The site on this bacterial cupin type-1 domain-containing protein posed a mixed chemical problem. Its strands and loops placed nonpolar side chains beside charged arginines and beside glycines, which offer a partner little except backbone. The binder was a helical miniprotein of 64 residues. All structures and binding outcomes described here were computed, not measured.

Target sequence: MQRIHIDDAEGTLFPAGRRTRVLVGKDSPLQAKGFVMGRVRIFPGGSIPPHEHFNEEIYHILSGSGEMEAGNETETVRAGDTVYLDPNIPHTLRNTGGSDMEILFVYSPAGVVEHWQEELEGKR

Starting binder: SAREQEEDYREWKRQFMEAVRRGPSEAEKEELKRQAAGLLQFMRKDPKEFERFARFVEEHLLRQ

Computed backbone of the complex, before any changes:
């Protein structure tokens, strides 16, 4: 059995105003063959900015509220909501609330999504 | 934790100010305005910081 506590996952602070922590995947002792799992803390006014990837993905909202955009659809999401994101659909999540938004994400297949590095380099 | 939030806020603010000083595109400005609103909410408990940051945003983001 391998284990990590989220307090031991430093993660990455992104310029769009969030900290992403991969718990199963890159830079974690936990590796899964079929998926990546992690947590995101999105600051008030912060976001996961528009992007797409071939992976299917879910976001589960643990706390807070915001606006979820996927393709041509926009919905308000709040704690308890789960959103399924089809492969290659452009999507973004914005924290429109006054407190941090916490989410759990899972995507499949496993691997590193390129938009993270592009974002850090200022290309997105 | 409150410590993590404070550390993340400080780093995010630093990155925000750098992004504004680099001369953002029009599309980037719209995103930065949303970020500024979020950062100002965090600063409401420190009026001097709030005022200085609001002035920075006005001078470097809104006037360009």
């Amino acid at each position: 059995m391998q284990r990590i506590h989220i307090d031991d996952a430093e993660g990455t602070l992104f310029p769009a105003g969030r900290r992403t922590r991969v718990l199963v995947g890159k830079d974690s002792p936990l590796q899964a063959k079929g998926f990546v799992m992690g947590r995101v803390r999105i600051f008030p006014g912060g976001s996961i900015p528009p992007h797409e990837h071939f992976n299917e993905e879910i976001y589960h909202i643990l706390s807070g509220s915001g606006e979820m955009e996927a393709g041509n659809e926009t919905e308000t999401v709040r704690a308890g909501d789960t959103v399924y994101l089809d492969p290659n659909i452009p999507h973004t999540l914005r924290n429109t609330g006054g407190s941090d938004m916490e989410i759990l994400f899972v995507y499949s297949p496993a691997g590193v999504v390129e938009h993270w590095q592009e974002e850090l380099e200022g290309k997105r | 934790s409150a410590r993590e939030q404070e550390e993340d806020y400080r780093e995010w603010k630093r990155q925000f100010m750098e992004a504004v000083r680099r001369g953002p595109s029009e599309a980037e400005k719209e995103e930065l305005k949303r970020q500024a609103a979020g950062l100002l909410q965090f600063m409401r408990k420190d009026p001097k910081e709030f005022e200085r940051f609001a002035r920075f945003v006005e001078e470097h983001l809104l006037r360009q």

In the starting model, the binder's first helix lay against target L13, F43 and the neighboring glycines, with binder E4 and D8 paired to target arginines. The second helix reached target S47 and R94. Each variant was compared with the template, the best design up to that point.

## Variant 1: Q41L

Of the two, the template and the Q41L variant, the better predicted binder was the variant. Binder Q41, in the second helix, had only grazed target loop residues P44, G97 and G98. Leucine packed against P44 and G98, and binder Y9 gained contact with target F43. A nonpolar side chain probably suited the proline ring and flat glycine backbone better than an amide. Q41L was carried forward.

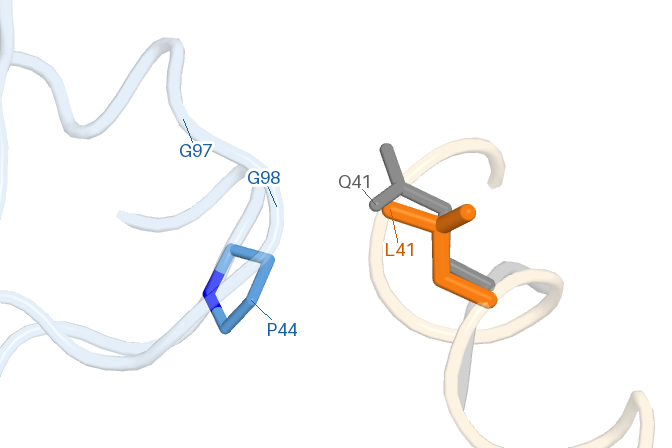
Q41L is shown with target P44, G97 and G98, with the old side chain in gray, the new one in orange and target residues in blue. These views use one predicted model apiece and draw its polar contacts as dashes; only those that persist from model to model count as bonds in the text.

## Variant 2: W12V + Q35H

With W12V + Q35H, modelled binding dropped sharply. Binder W12, in the first helix, had hydrogen-bonded to the target P15 backbone and covered A16, G17, F43, G45 and G46. Binder Q35, in the second, had only skirted P15, A16 and G45. The variant could not be placed reliably on the target. Losing the large ring was a plausible cause, although the changes were not separated.

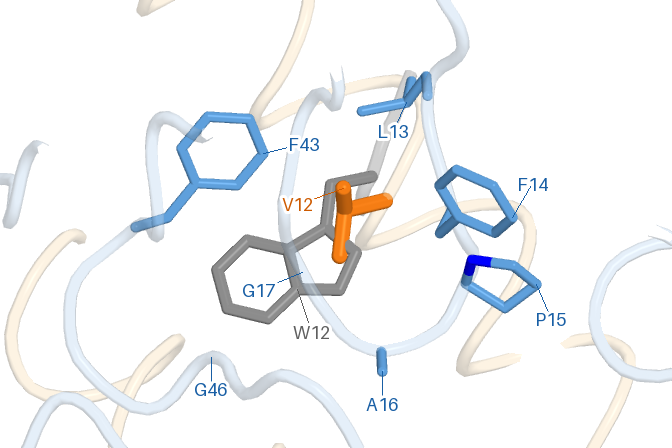
W12V is shown with target residues including P15, G17, F43 and G46.

## Variant 3: E26P

For E26P, the model indicated essentially unaltered binding. Neither glutamate nor proline made a lasting target contact from this position at the start of the binder's second helix, and the template was kept.

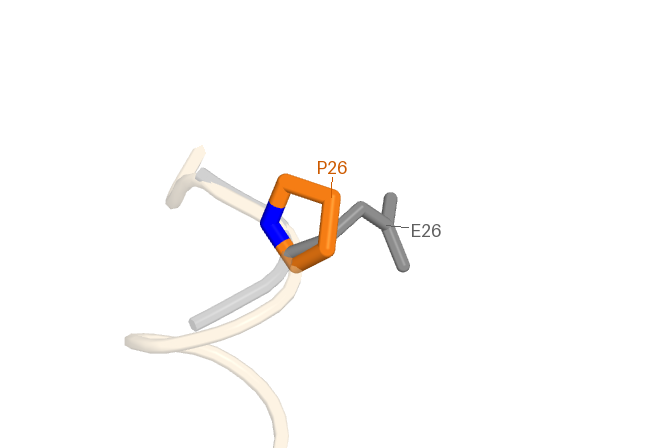
E26P is shown, with no target residue close enough to be drawn.

## Variant 4: Y9V

For predicted binding, Y9V was very harmful. Binder Y9 had rested against target F43 from the first helix, whereas valine made no persistent contact. Binder Q35 gained packing on target A16, but this did not compensate. Valine was probably too short to reach the target.

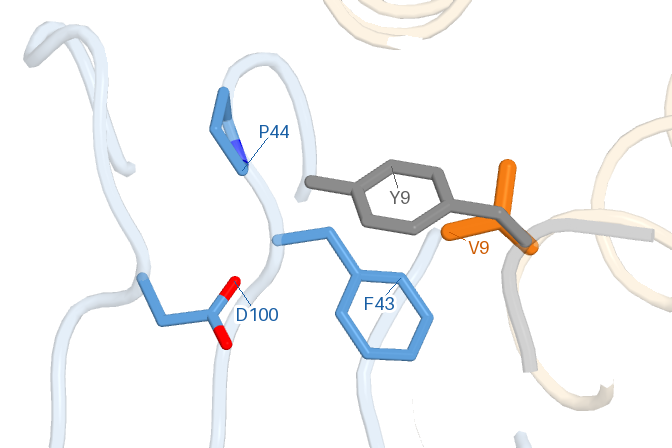
Y9V is shown with target F43, P44 and D100.

## Variant 5: W12R

Under W12R, computed binding was severely impaired. The contacts of binder W12 across target F43 and the glycines gave way to an uncertain binding mode. This single change suggested that a flexible, charged side chain could not replace a broad ring on that uncharged patch.

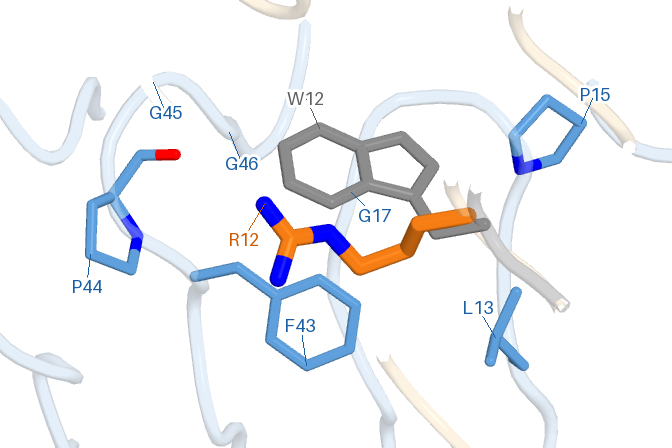
W12R, laid onto the earlier design's pose, is shown with target P15, G17, F43 and G45.

## Variant 6: E4I

Between the template and the E4I variant, neither was predicted to bind better. Binder E4 had formed a salt bridge with target R21, which isoleucine only brushed. The ion pair therefore seemed to contribute little, perhaps because it lay near the exposed end of the first helix. E4 was retained.

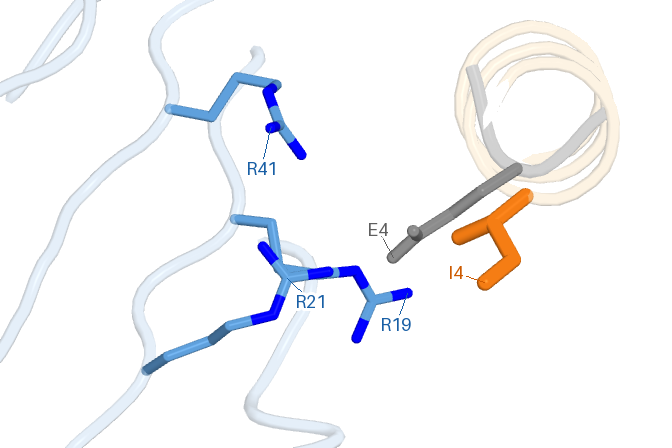
E4I is shown with target R19, R21 and R41.

## Variant 7: Q15K + Q35D

With Q15K + Q35D, binding fell steeply in the model. Binder Q15, in the first helix, had lightly touched target L13, F14 and P15, while binder Q35 had lain near P15, A16 and G45. No dependable pose emerged. Either new charge might have been costly beside these uncharged residues.

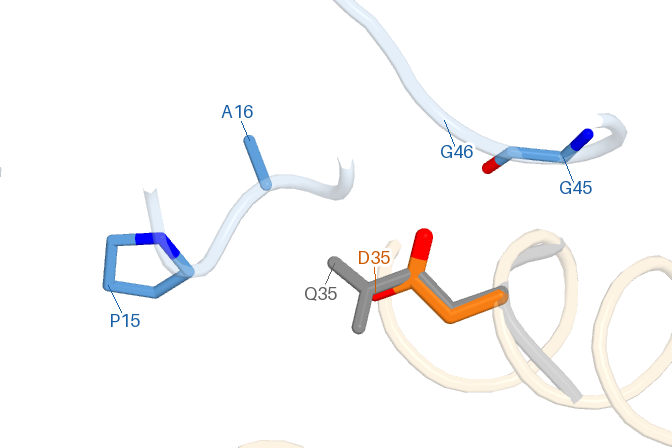
Q35D, laid onto the earlier design's pose, is shown with target P15, A16, G45 and G46.

## Variant 8: Y9N + Q15N + Q35E

For Y9N + Q15N + Q35E, the model gave greatly impaired binding. The variant removed the binder ring that had met target F43, shortened the side chain near target L13 and added a charge near target A16. Its placement was uncertain. The short side chain at binder position 9 recalled Y9V, but no single change could be blamed.

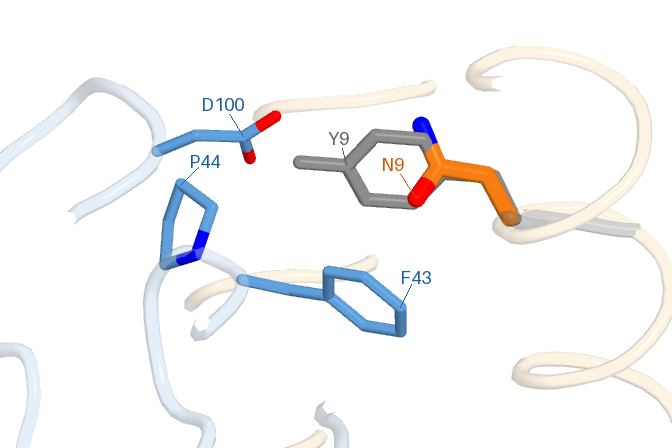
Y9N, laid onto the earlier design's pose, is shown with target F43, P44 and D100.

## Variant 9: E11T

In the prediction, E11T was strongly detrimental to binding. Binder E11 and its threonine replacement both packed on target L13, so the contacts did not explain the loss. Threonine's branched side chain is less favorable in a helix, which may have mattered here in the first helix.

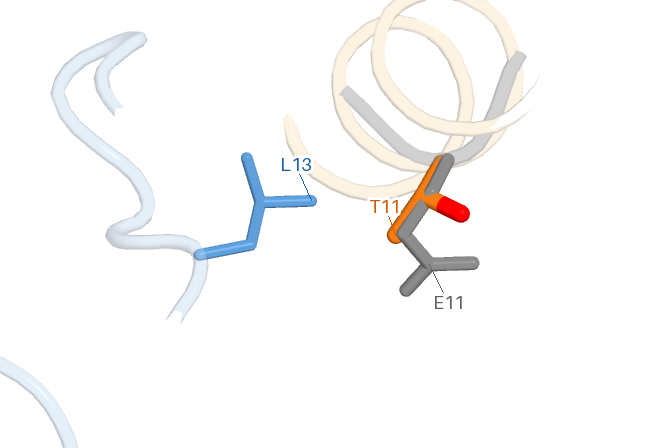
E11T is shown with target L13.

## Variant 10: Q15M

Under Q15M, predicted binding was improved. Where binder Q15 had made only glancing contact with target L13, F14 and P15, methionine packed on L13 and P15. Its flexible, nonpolar side chain probably fitted these hydrophobic residues without the cost of stripping water from an amide. Q15M joined the template.

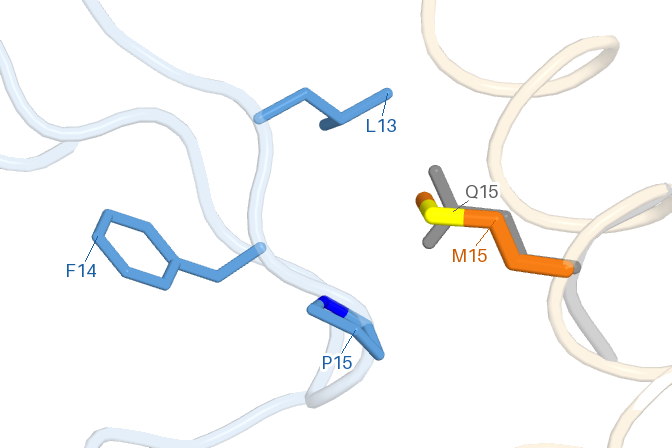
Q15M is shown with target L13, F14 and P15.

## Variant 11: E26P

When E26P was compared with the updated template, neither emerged as the better predicted binder. Binder position 26 again stayed clear of the target. Packing of binder Y9 on target P44 and of binder W12 on target A16 disappeared without evident cost. The change was not adopted.

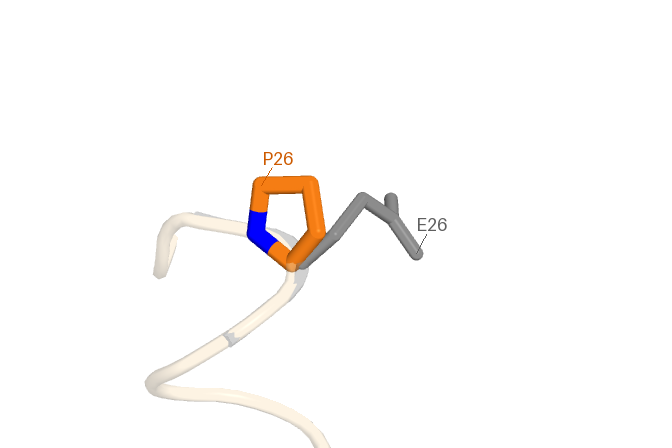
E26P is shown, with no target residue near enough to appear.

## Variant 12: D8E + E11N + Q35H

With D8E + E11N + Q35H, computed binding declined heavily. Binder D8 had formed salt bridges with target R19 and R41 and packed on L13 and F43. Binder E11 had also met L13, while Q35 had touched the target only lightly. The model found no trustworthy arrangement. A longer acid may have fitted poorly between the arginines, but either other change could have been responsible.

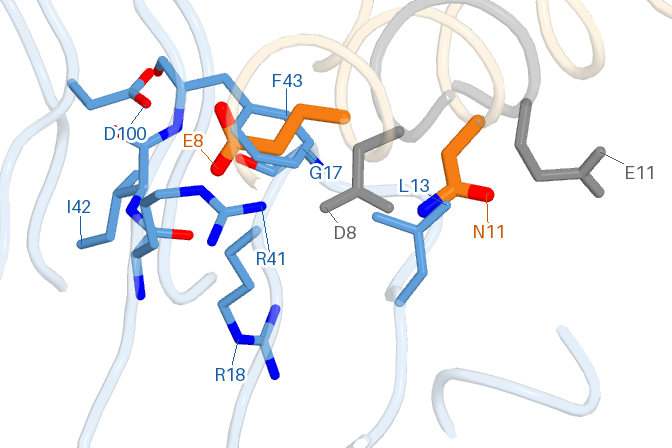
D8E + E11N, laid onto the earlier design's pose, is shown with target L13, R41 and F43.

## Variant 13: M17I + E31R

For M17I + E31R, the model reported improved binding. Binder position 17 made no stable target contact with either residue. In the second helix, binder E31 had hydrogen-bonded to target S47, whereas arginine packed on P49 and bonded to the R124 backbone. Binder Q35 gained a hydrogen bond to the target P15 backbone and a backbone-to-backbone bond with G45, while binder Y9 lost target P44.

Arginine's reach and hydrogen-bond donors offered a plausible explanation, but an indirect effect of M17I was not excluded. Both changes were carried forward.

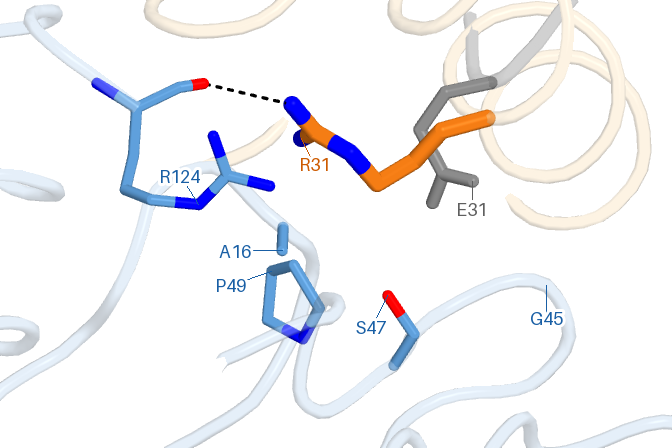
E31R is shown with target residues including S47, P49 and R124.

## Variant 14: Y9M + W12Y + E26P

For modelled binding, Y9M + W12Y + E26P was beneficial. Binder M9 packed on target P44, where Y9 had used F43. Binder Y12 kept ring contact with target G17 and F43 and hydrogen-bonded to the backbone of P44 and G46 instead of P15. Binder P26 remained out of contact.

Elsewhere, binder R31 gained packing on target A16 and a bond to the P15 backbone, and binder L41 reached target G97. Binder D8 lost target L13, and binder Q35 lost its A16 packing and G45 bond. Tyrosine's ring and hydroxyl appeared well matched to exposed backbone, although no change could be credited alone. All three entered the template.

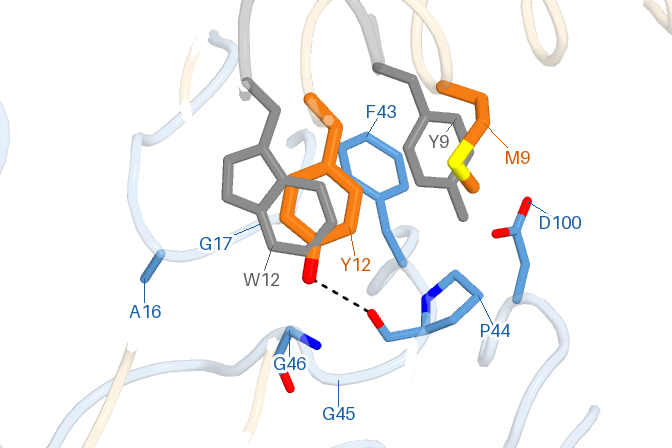
W12Y + Y9M is shown with target G17, F43, P44 and G46.

## Variant 15: E11K + Q35M

Under E11K + Q35M, predicted binding was greatly impaired. Binder K11 still packed on target L13 but brought a positive charge close to target R19. Binder Q35 had hydrogen-bonded to the backbone of target P15 and A16, whereas methionine merely grazed P15, P44 and G45. Repulsion, lost hydrogen bonds or both could have accounted for the result.

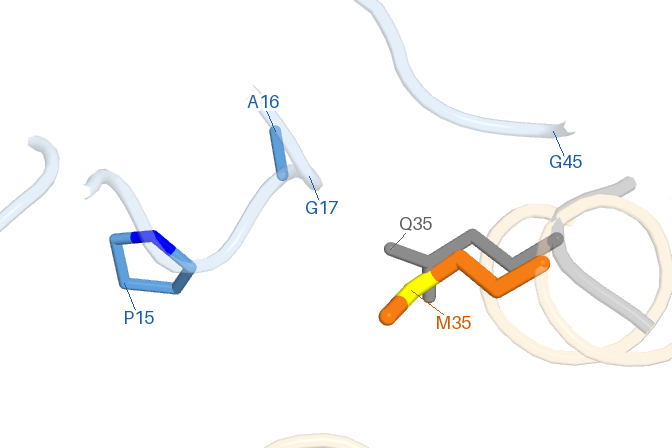
Q35M is shown with target P15, A16, G17 and G45.

## Variant 16: Y12R

Of the template and the Y12R variant, the template was by far the better predicted binder. Binder Y12 had covered target G17 and F43 and bonded to the backbone of P44 and G46. With arginine, no credible pose remained. As with W12R, hydrogen-bond donors apparently could not substitute for an aromatic ring.

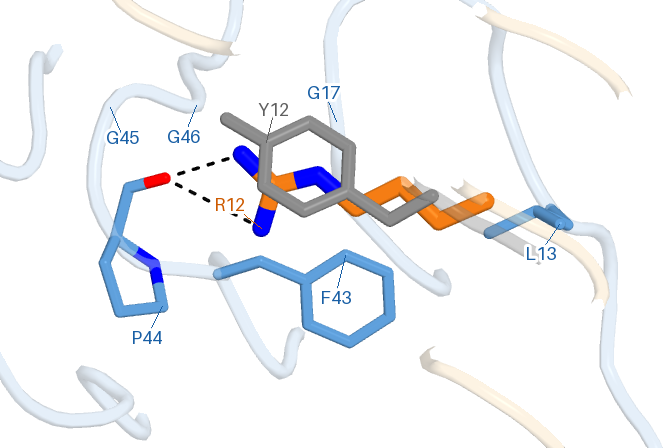
Y12R, laid onto the earlier design's pose, is shown with target G17, F43, P44 and G46.

## Variant 17: M9V

With M9V, binding decreased in the model. Binder M9 had packed on target P44, but valine held no consistent contact, and binder R31 lost its bond to the target P15 backbone. Together with Y9V, this suggested that the position needed length as well as nonpolar character. M9 was retained.

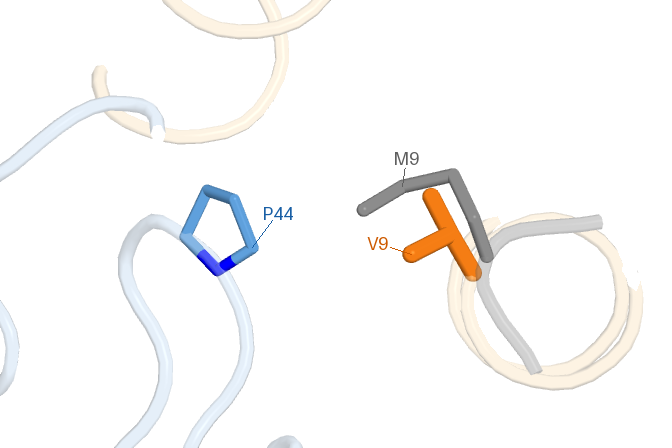
M9V is shown with target P44.

## Final design and site preferences

The best design was variant 14, which carried Y9M + W12Y + Q15M + M17I + E26P + E31R + Q41L. It was predicted to bind far better than the starting design, and its interface was modelled with confidence.

Final binder: SAREQEEDMREYKRMFIEAVRRGPSPAEKERLKRQAAGLLLFMRKDPKEFERFARFVEEHLLRQ

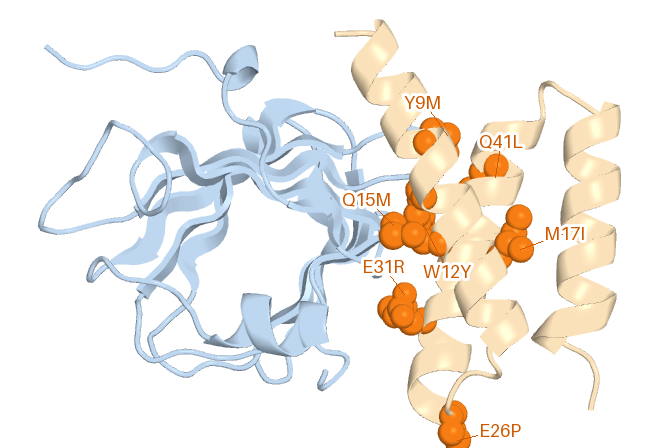
The whole final complex is shown with the target in pale blue, the binder in pale orange and the side chains that differ from the start as orange spheres.

The predictions favored an aromatic residue at binder position 12, over target G17 and F43, with tyrosine also able to bond to nearby backbone. Around it they favored nonpolar side chains with enough reach: methionine at binder position 15 for target L13 and P15, leucine at 41 for the G97–G98 loop, and methionine or tyrosine at 9 for P44 or F43. Binder F42 added packing on target P44.

The best model also paired binder D8 with target R19, rested binder E11 on target L13, and used binder R31 and Q35 to bond to the target's P15–A16 backbone. Evidence for D8, R31 and Q35 came only from combined changes, although every variant that replaced Q35 fared much worse. Binder R34 packed on target R94 despite their like charges and was never varied, while binder positions 4 and 26 tolerated the changes tried.

The clearest predicted liabilities were arginine at binder position 12, valine at 9 and threonine at 11. Less certainly, the predictions argued against a positive charge near target R19 and against giving up the glutamine at binder position 35.